# Antibody mutations against a Bilophila wadsworthia Arm domain protein

The target is the Arm DNA-binding domain-containing protein of Bilophila wadsworthia.

Target sequence: MPLTDTRIKAAKPTDKVYKIYDAEGLYIEVPLTGSKRWRFKYRINGKEKRISLGIYPEIGLKDARENVMKLESRLRRAGTPAS

Starting antibody Fv, numbered sequentially along each chain: VH: QVQLVQSGAEVKKPGSSVKVSCKASGGTFSNLVIGWVRQAPGQGLEWVGSVPISSGTANYARKFQGRVTITADKSSNIAYMELTSLRFEDTAVYYCARVVNSGDDDDDPDDYYFMGVWGQGTTVTVSS VL: QSALTQPPSASGSPGQSVTISCTGTYNEGVIFPDQSWYQQHAGKVPKLMIFEVNERHSGVPDRFSGSKSGNTASLTVSGLQAEDEADYYCSSIDIIKDHFVFGGGTKLTVL

Predicted complex (target, then binder):
Amino acid sequence: MPLTDTRIKAAKPTDKVYKIYDAEGLYIEVPLTGSKRWRFKYRINGKEKRISLGIYPEIGLKDARENVMKLESRLRRAGTPAS
Amino acid sequence: QVQLVQSGAEVKKPGSSVKVSCKASGGTFSNLVIGWVRQAPGQGLEWVGSVPISSGTANYARKFQGRVTITADKSSNIAYMELTSLRFEDTAVYYCARVVNSGDDDDDPDDYYFMGVWGQGTTVTVSS
Amino acid sequence: QSALTQPPSASGSPGQSVTISCTGTYNEGVIFPDQSWYQQHAGKVPKLMIFEVNERHSGVPDRFSGSKSGNTASLTVSGLQAEDEADYYCSSIDIIKDHFVFGGGTKLTVL
């Protein structure tokens, strides 16, 4: 299921760092300590890459989704290499 | 702790080539990536390129494409950066640095996030 | 011209806080991911201070903090000390060109 602000706020640290996926390669990472972090997984040149989009709640769910849409748009326009 | 030790200073003429080495020591290196950054006098930091030691497959900044060759010797944990057709503006300090991945899945060793350990720098002077 | 714009200088008195900005200038306002900050004292090698926007590298005092709002990342140095006088570079990843980019640098002066 896609994320909601309620679900993000309710996510608690465990004994391991864990991920909660939204959509389109966007997920939030819940650390042992500290702030939850937005990450985006994408492919370029036949390789899977992962980047940080910032921390929750400085970067909200809506903003994270908008950033992913912008990044995906640019990746498509640059002509995603086949691999 | 990982340490990076670079080769000594070089004075070169325009049109010649320089090859700088960067030796990694002080640890076990399963996914070592060496990046190269230069800094001209009074100027900022500029990315040159990188190489994973294990694969030897380099990545280059577009500005240097065609003039730079970055290589690695896996058995010795040495990376090399060779810059050809030297110009006066190539006068700079050339740094190597270990590029580190953070918090990865097991299958994603190629991410380039930050440079946590730096070599001491190699001064290259291009002079007539 | 760098894709990451920093002010060329910043200054503060001992004990004050100073914030250095780093703004992405890519076409169509695309954000810059995986932002980091490097400190370089005169004549010294660069040193990683902050990675992944707000993570302090080992041994970095907690008076150094990173944040990001919109398309601008910020390095804040609180409790400013004389030893903080240095050049500061932000960096990010150009996901299209698949390589690092650095900001032009900010010279921090402690008055």

All structures and binding outcomes here are computational predictions, and none has been measured.

## 1. Heavy-chain D108R and light-chain N27Q

Heavy-chain Asp108 (CDR-H3) grazes target Arg50, and light-chain Asn27 (CDR-L1) grazes target Arg74. With D108R and N27Q, predicted binding is equivalent, and the starting design remains the incumbent. Arg108 lies against Arg50, where like charges may offset the added packing, while Gln27 makes no lasting contact.

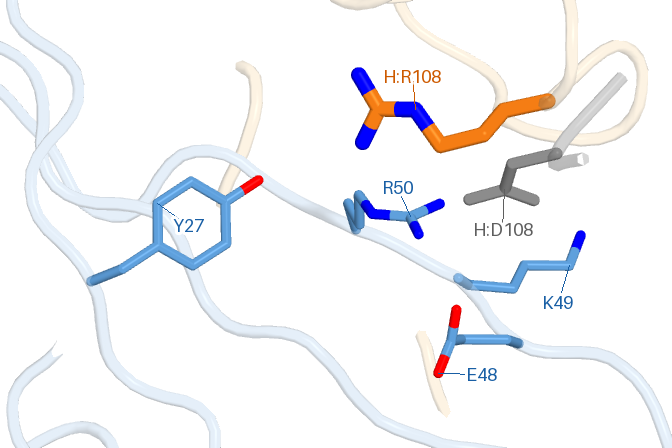
Heavy-chain D108R near target Glu48, Lys49 and Arg50, with the old side chain gray, the new one orange and target residues blue. Dashes in these pictures mark polar contacts in a single prediction; only those that persist from model to model count as bonds in the text.

## 2. Light-chain D34E and I96R

Asp34 (CDR-L1) lies against target Ile51 and Ser52 and hydrogen-bonds to the Ser52 backbone. Ile96 (CDR-L3) rests on the target helix at Arg74, Leu75 and Ala78. The variant is a weaker predicted binder than the incumbent and is dropped. It cannot be docked reliably. Arginine may suit this partly nonpolar, partly positive patch poorly, but the longer Glu34 could also be responsible.

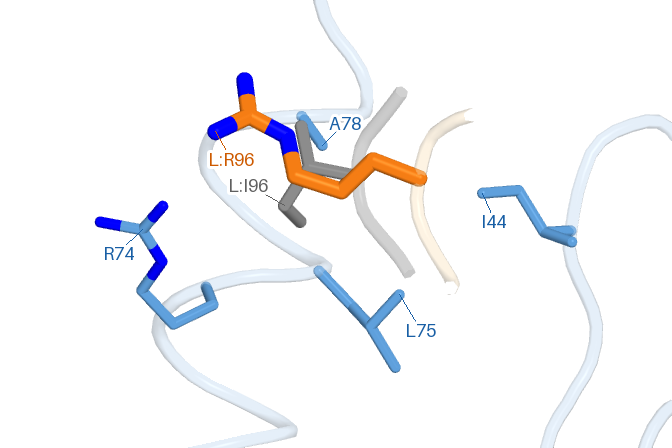
Light-chain I96R with target Ile44, Arg74, Leu75 and Ala78.

## 3. Heavy-chain D105E and Y113F

In CDR-H3, Asp105 brushes target Arg50, and Tyr113 brushes Arg50 and Ile51. The computed effect on binding is neutral, so the incumbent stays. Glu105 only skims target Lys16. Phe113 sits more firmly against Arg50 and Ile51, apparently without net benefit.

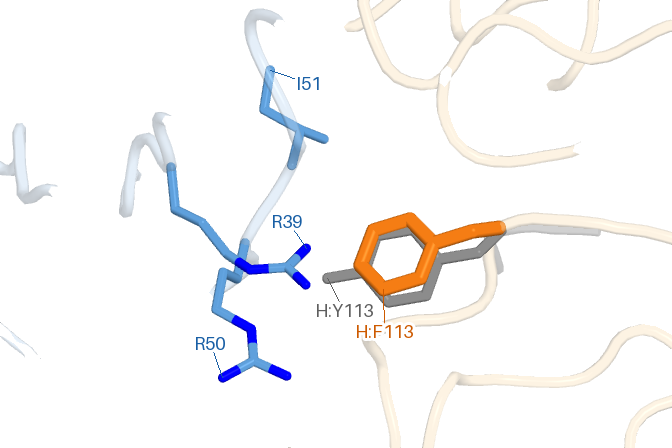
Heavy-chain Y113F with target Arg39, Arg50 and Ile51.

## 4. Heavy-chain S102D and D105E

Ser102 and Asp105, both in CDR-H3, make only marginal contact with target Arg50. Against the incumbent, the prediction is level, and neither mutation is kept. Light-chain Tyr26 and Val30 pick up packing on target Arg74 and Leu71, respectively. Neither new acid holds a target partner, which may explain the lack of effect.

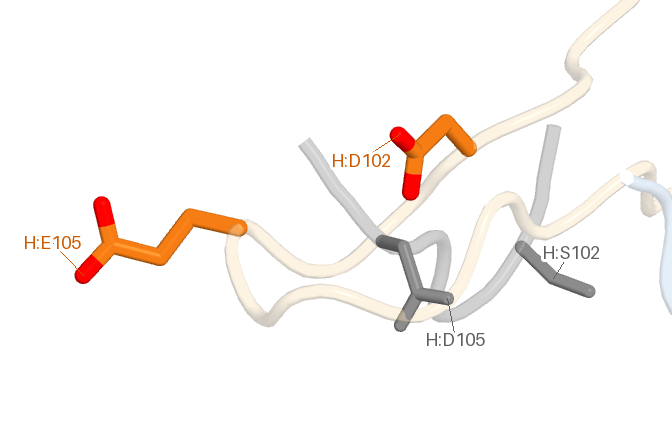
Heavy-chain S102D and D105E, with the old binder superimposed on the new pose.

## 5. Light-chain P33L

Pro33 in CDR-L1 sits against target Ile51. The P33L variant is expected to bind more weakly than the incumbent and is discarded. No dependable pose emerges. Since leucine is also nonpolar, the loss probably reflects its greater bulk or the removal of proline's restraint on the loop.

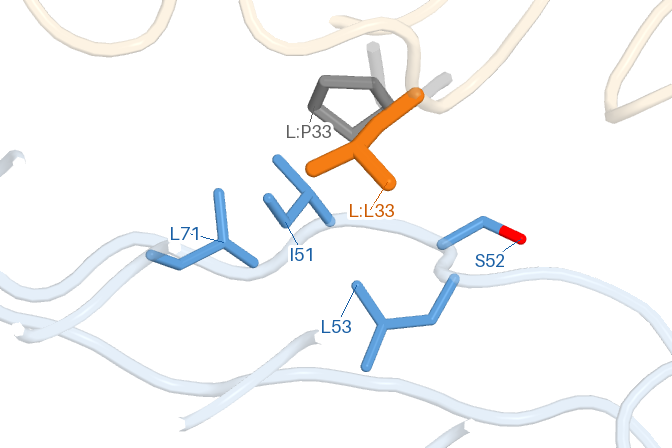
Light-chain P33L with target Ile51, Ser52, Leu53 and Leu71.

## 6. Light-chain D34G and I96T

These mutations replace Asp34, which bonds to target Ser52, and Ile96, which covers target Arg74, Leu75 and Ala78. The predicted effect is neutral, and the incumbent stands.

Thr96 retains Leu75 and Ala78, while Gly34 disengages and the pose shifts. Light-chain Pro33 loses target Ile51, and light-chain Asn54 its hydrogen bond to target Arg37. Possibly in compensation, heavy-chain Asp106 pairs with target Lys19 and light-chain Phe32 meets target Leu53, although heavy-chain Asp104 nears the like-charged target Glu29.

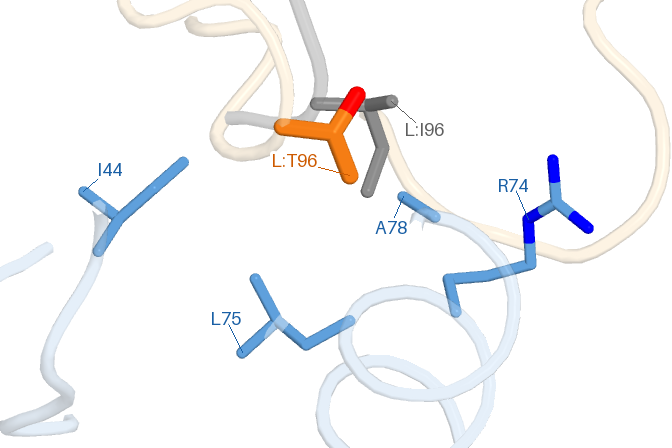
Light-chain I96T with target Ile44, Arg74, Leu75 and Ala78.

## 7. Heavy-chain P109V and light-chain I96V

Heavy-chain Pro109 (CDR-H3) has no consistent target contact, whereas light-chain Ile96 rests on target Arg74, Leu75 and Ala78. Predicted binding improves, and this variant becomes the incumbent.

Val109 lies against target Glu48 and Arg50, whose aliphatic stems can accommodate a nonpolar group, and Val96 preserves the helix contacts. Light-chain Tyr26 and Ile31 also reach target Arg74 and Leu53, respectively. The added packing plausibly helps, though neither mutation is tested alone.

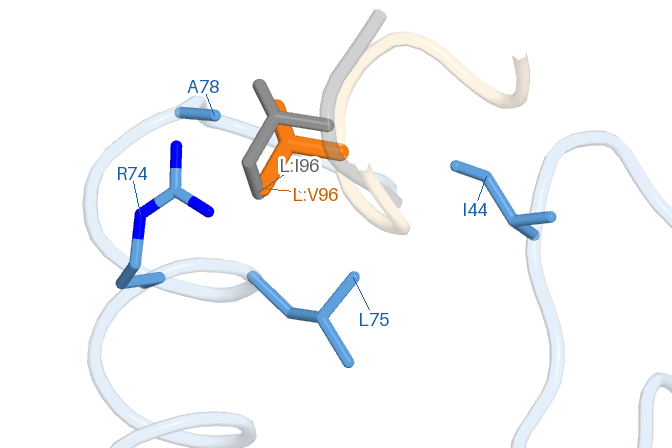
Light-chain I96V with target Ile44, Arg74, Leu75 and Ala78.

## 8. Light-chain D98Q

Asp98 in CDR-L3 forms a salt bridge with target Lys49. The D98Q variant is a stronger predicted binder and replaces the incumbent. Gln98 gives up the bridge and settles against target Ile44, while light-chain Ile31 loses target Leu53. A longer, neutral side chain seems to suit this border between nonpolar and charged surface, perhaps because it costs less to desolvate.

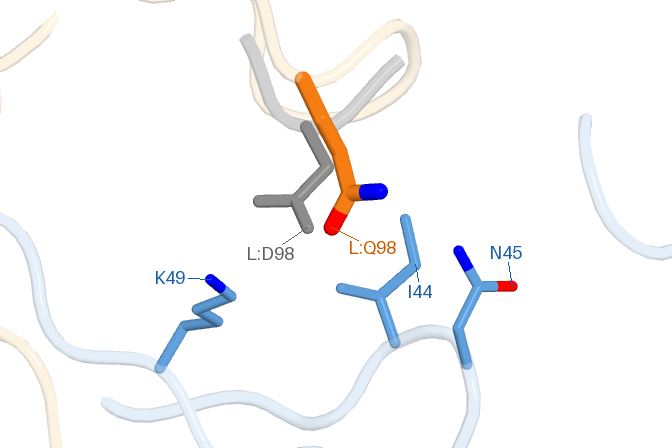
Light-chain D98Q with target Ile44, Asn45 and Lys49.

## 9. Heavy-chain T57E

Thr57 in CDR-H2 holds no regular contact with the target. The computed effect of T57E on binding is unfavorable, and it is rejected. Glu57 also stays clear of the target, so the contacts do not explain the result.

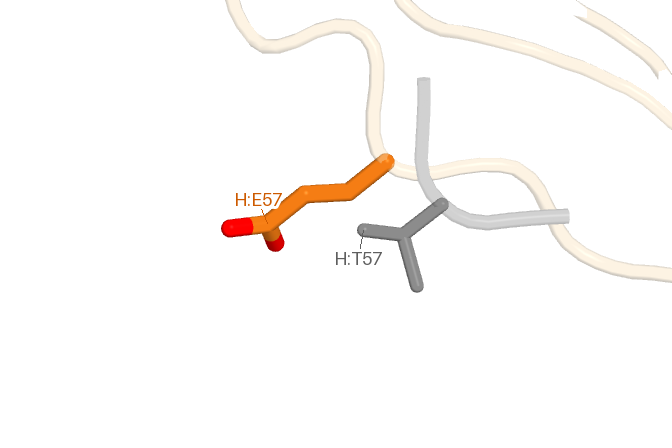
Heavy-chain T57E, with no target residue close enough to draw.

## 10. Light-chain D34P and I95V

Asp34 touches target Ile51 and bonds to the Ser52 backbone. Ile95 (CDR-L3) occupies a hydrophobic patch formed by target Tyr42, Ile51, Leu71 and Leu75. Predicted binding is far worse than the incumbent's, and both mutations are dropped. No reliable pose is found. Proline cannot donate a backbone hydrogen bond and valine may underfill the patch, but their effects cannot be separated.

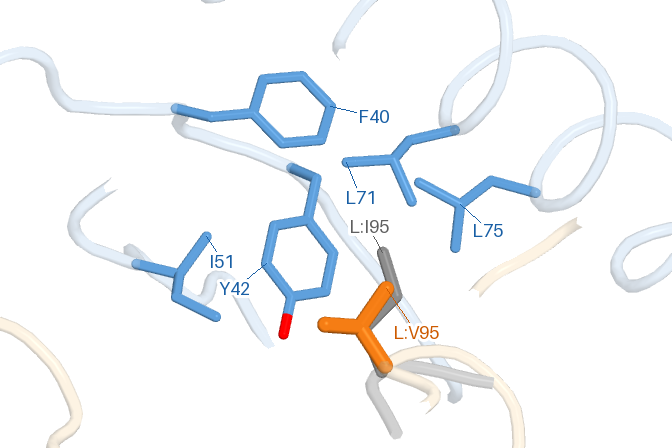
Light-chain I95V with target Phe40, Tyr42, Ile51, Leu71 and Leu75.

## 11. Heavy-chain S102R and light-chain D34P

Heavy-chain Ser102 has no stable partner in the incumbent, while light-chain Asp34 engages target Ile51 and Ser52. This variant is a much weaker predicted binder and is set aside.

Pro34 detaches and the pose moves. Arg102 forms a salt bridge with target Glu29 and a backbone hydrogen bond with target Arg39, but its charge sits close to Arg37 and Arg39. Heavy-chain Asp111 switches from target Arg50 to Arg39, and light-chain Val30 and Ile31 lose target Arg74 and Asn67, respectively. Repulsion and weakened helix contacts may both contribute.

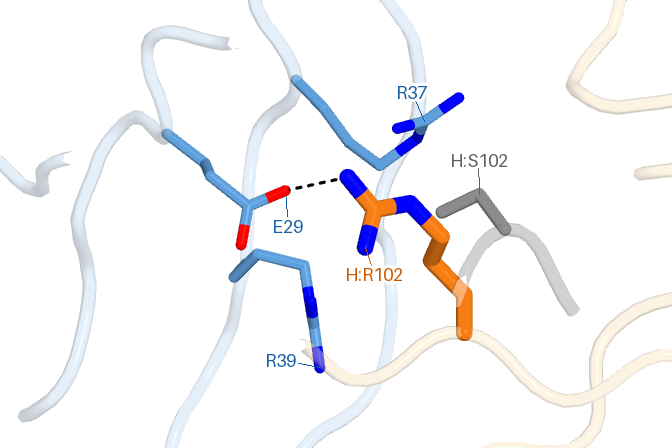
Heavy-chain S102R with target Glu29, Arg37 and Arg39, the old binder superimposed on the new pose.

## 12. Light-chain V30T and I95L

Val30 (CDR-L1) leans on target Arg74, and Ile95 fills the patch at target Tyr42, Ile51, Leu71 and Leu75. The prediction for binding is strongly unfavorable, and the incumbent holds. The pose is too uncertain to interpret. Together with round 10, this suggests that the patch is sensitive to side-chain shape, although both rounds include another mutation.

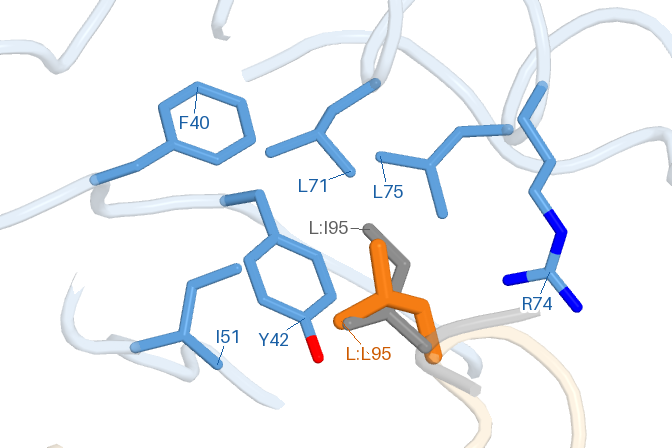
Light-chain I95L with target Phe40, Tyr42, Ile51, Leu71, Arg74 and Leu75.

## 13. Heavy-chain Y112D and light-chain V30D

Heavy-chain Tyr112 (CDR-H3) skims target Arg39, and light-chain Val30 rests against target Arg74. Modelled binding is better, making this variant the incumbent. Asp112 forms a salt bridge with target Lys49, and Asp30 with Arg74. Matching acids to these basic residues is the likely benefit, though each mutation's share is unknown.

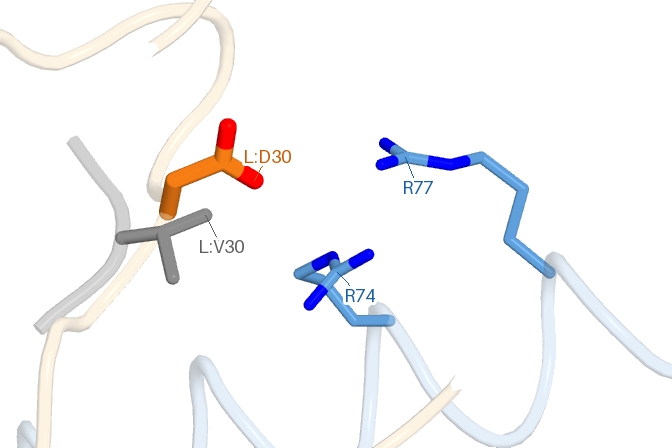
Light-chain V30D with target Arg74 and Arg77.

## 14. Light-chain Y26W and G29A

In CDR-L1, Tyr26 and Gly29 each lightly touch target Lys70. The variant is predicted to bind less well than the incumbent and is not retained. Neither new residue keeps hold of the target, and light-chain Asp30 loses its salt bridge with target Arg74. The larger side chains may reshape the loop that positions Asp30.

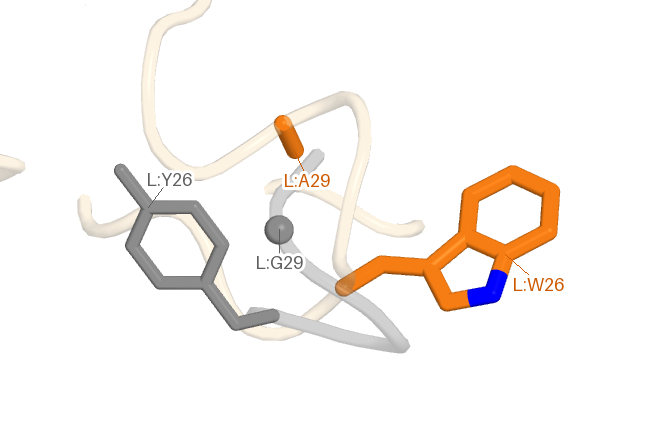
Light-chain G29A and Y26W, with the old binder superimposed on the new pose.

## 15. Light-chain D34P and E55L

Asp34 contacts target Ile51 and bonds to Ser52, while Glu55 (CDR-L2) forms a salt bridge with target Arg37. The computed effect on binding is favorable, and both mutations enter the incumbent.

Leu55 lies along Arg37, and Pro34 makes no persistent contact. Light-chain Asp30 moves its salt bridge from target Arg74 to Arg77, light-chain Phe32 covers Arg74, and heavy-chain Asp110 pairs with target Lys49. Heavy-chain Asp112 and light-chain Gln35 bond to the Ser52 backbone, possibly standing in for Asp34. Given rounds 10 and 11, the effect of D34P appears to depend on the accompanying mutations.

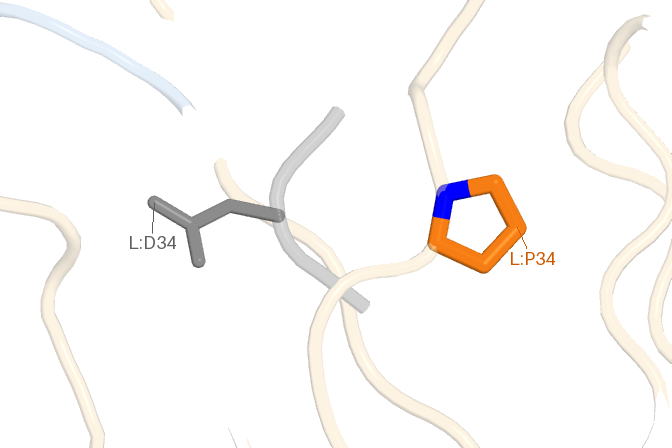
Light-chain D34P, with the old binder superimposed on the new pose.

## Final design

The best design carries heavy-chain P109V and Y112D with light-chain V30D, D34P, E55L, I96V and D98Q. It is predicted to bind far better than the start, and its interface is modelled with confidence.

Final sequence: VH: QVQLVQSGAEVKKPGSSVKVSCKASGGTFSNLVIGWVRQAPGQGLEWVGSVPISSGTANYARKFQGRVTITADKSSNIAYMELTSLRFEDTAVYYCARVVNSGDDDDDVDDDYFMGVWGQGTTVTVSS VL: QSALTQPPSASGSPGQSVTISCTGTYNEGDIFPPQSWYQQHAGKVPKLMIFEVNLRHSGVPDRFSGSKSGNTASLTVSGLQAEDEADYYCSSIDIVKQHFVFGGGTKLTVL

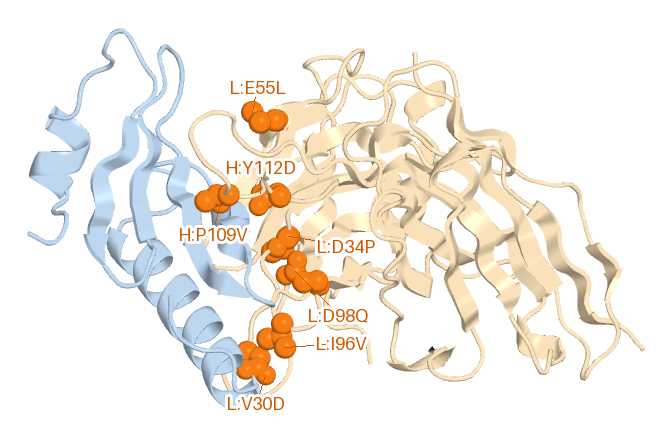
The final complex, with the target pale blue, the binder pale orange and side chains that differ from the start as orange spheres.

## What the predictions favor

The predictions favor nonpolar side chains on the target's hydrophobic surface. Light-chain Ile95 covers target Tyr42, Leu71 and Leu75, with light-chain Ile31 and Pro33 also on Leu71 and a compact light-chain Val96 at Leu75 and Ala78. Neutral glutamine is preferred over aspartate at light-chain 98, beside target Ile44.

Around this core, the models favor acids that reach basic target residues. Heavy-chain Asp106 and Asp107 meet Lys19, Asp110 meets Lys49, and Asp104 and Asp111 meet Arg50. Light-chain Asp30 meets Arg77, Asp94 meets Arg74, and Glu52 meets Arg37 and Arg39. Nonpolar residues can also lie along charged side chains, as heavy-chain Val109 and light-chain Leu55 do, while the target Ser52 backbone retains hydrogen-bond partners.

The predictions disfavor leucine at light-chain 33 and glutamate at heavy-chain 57. Less certainly, because the mutations came in pairs, they argue against replacing light-chain Ile95, enlarging light-chain 26 and 29, and placing arginine at light-chain 96 or heavy-chain 102, near the target's own arginines.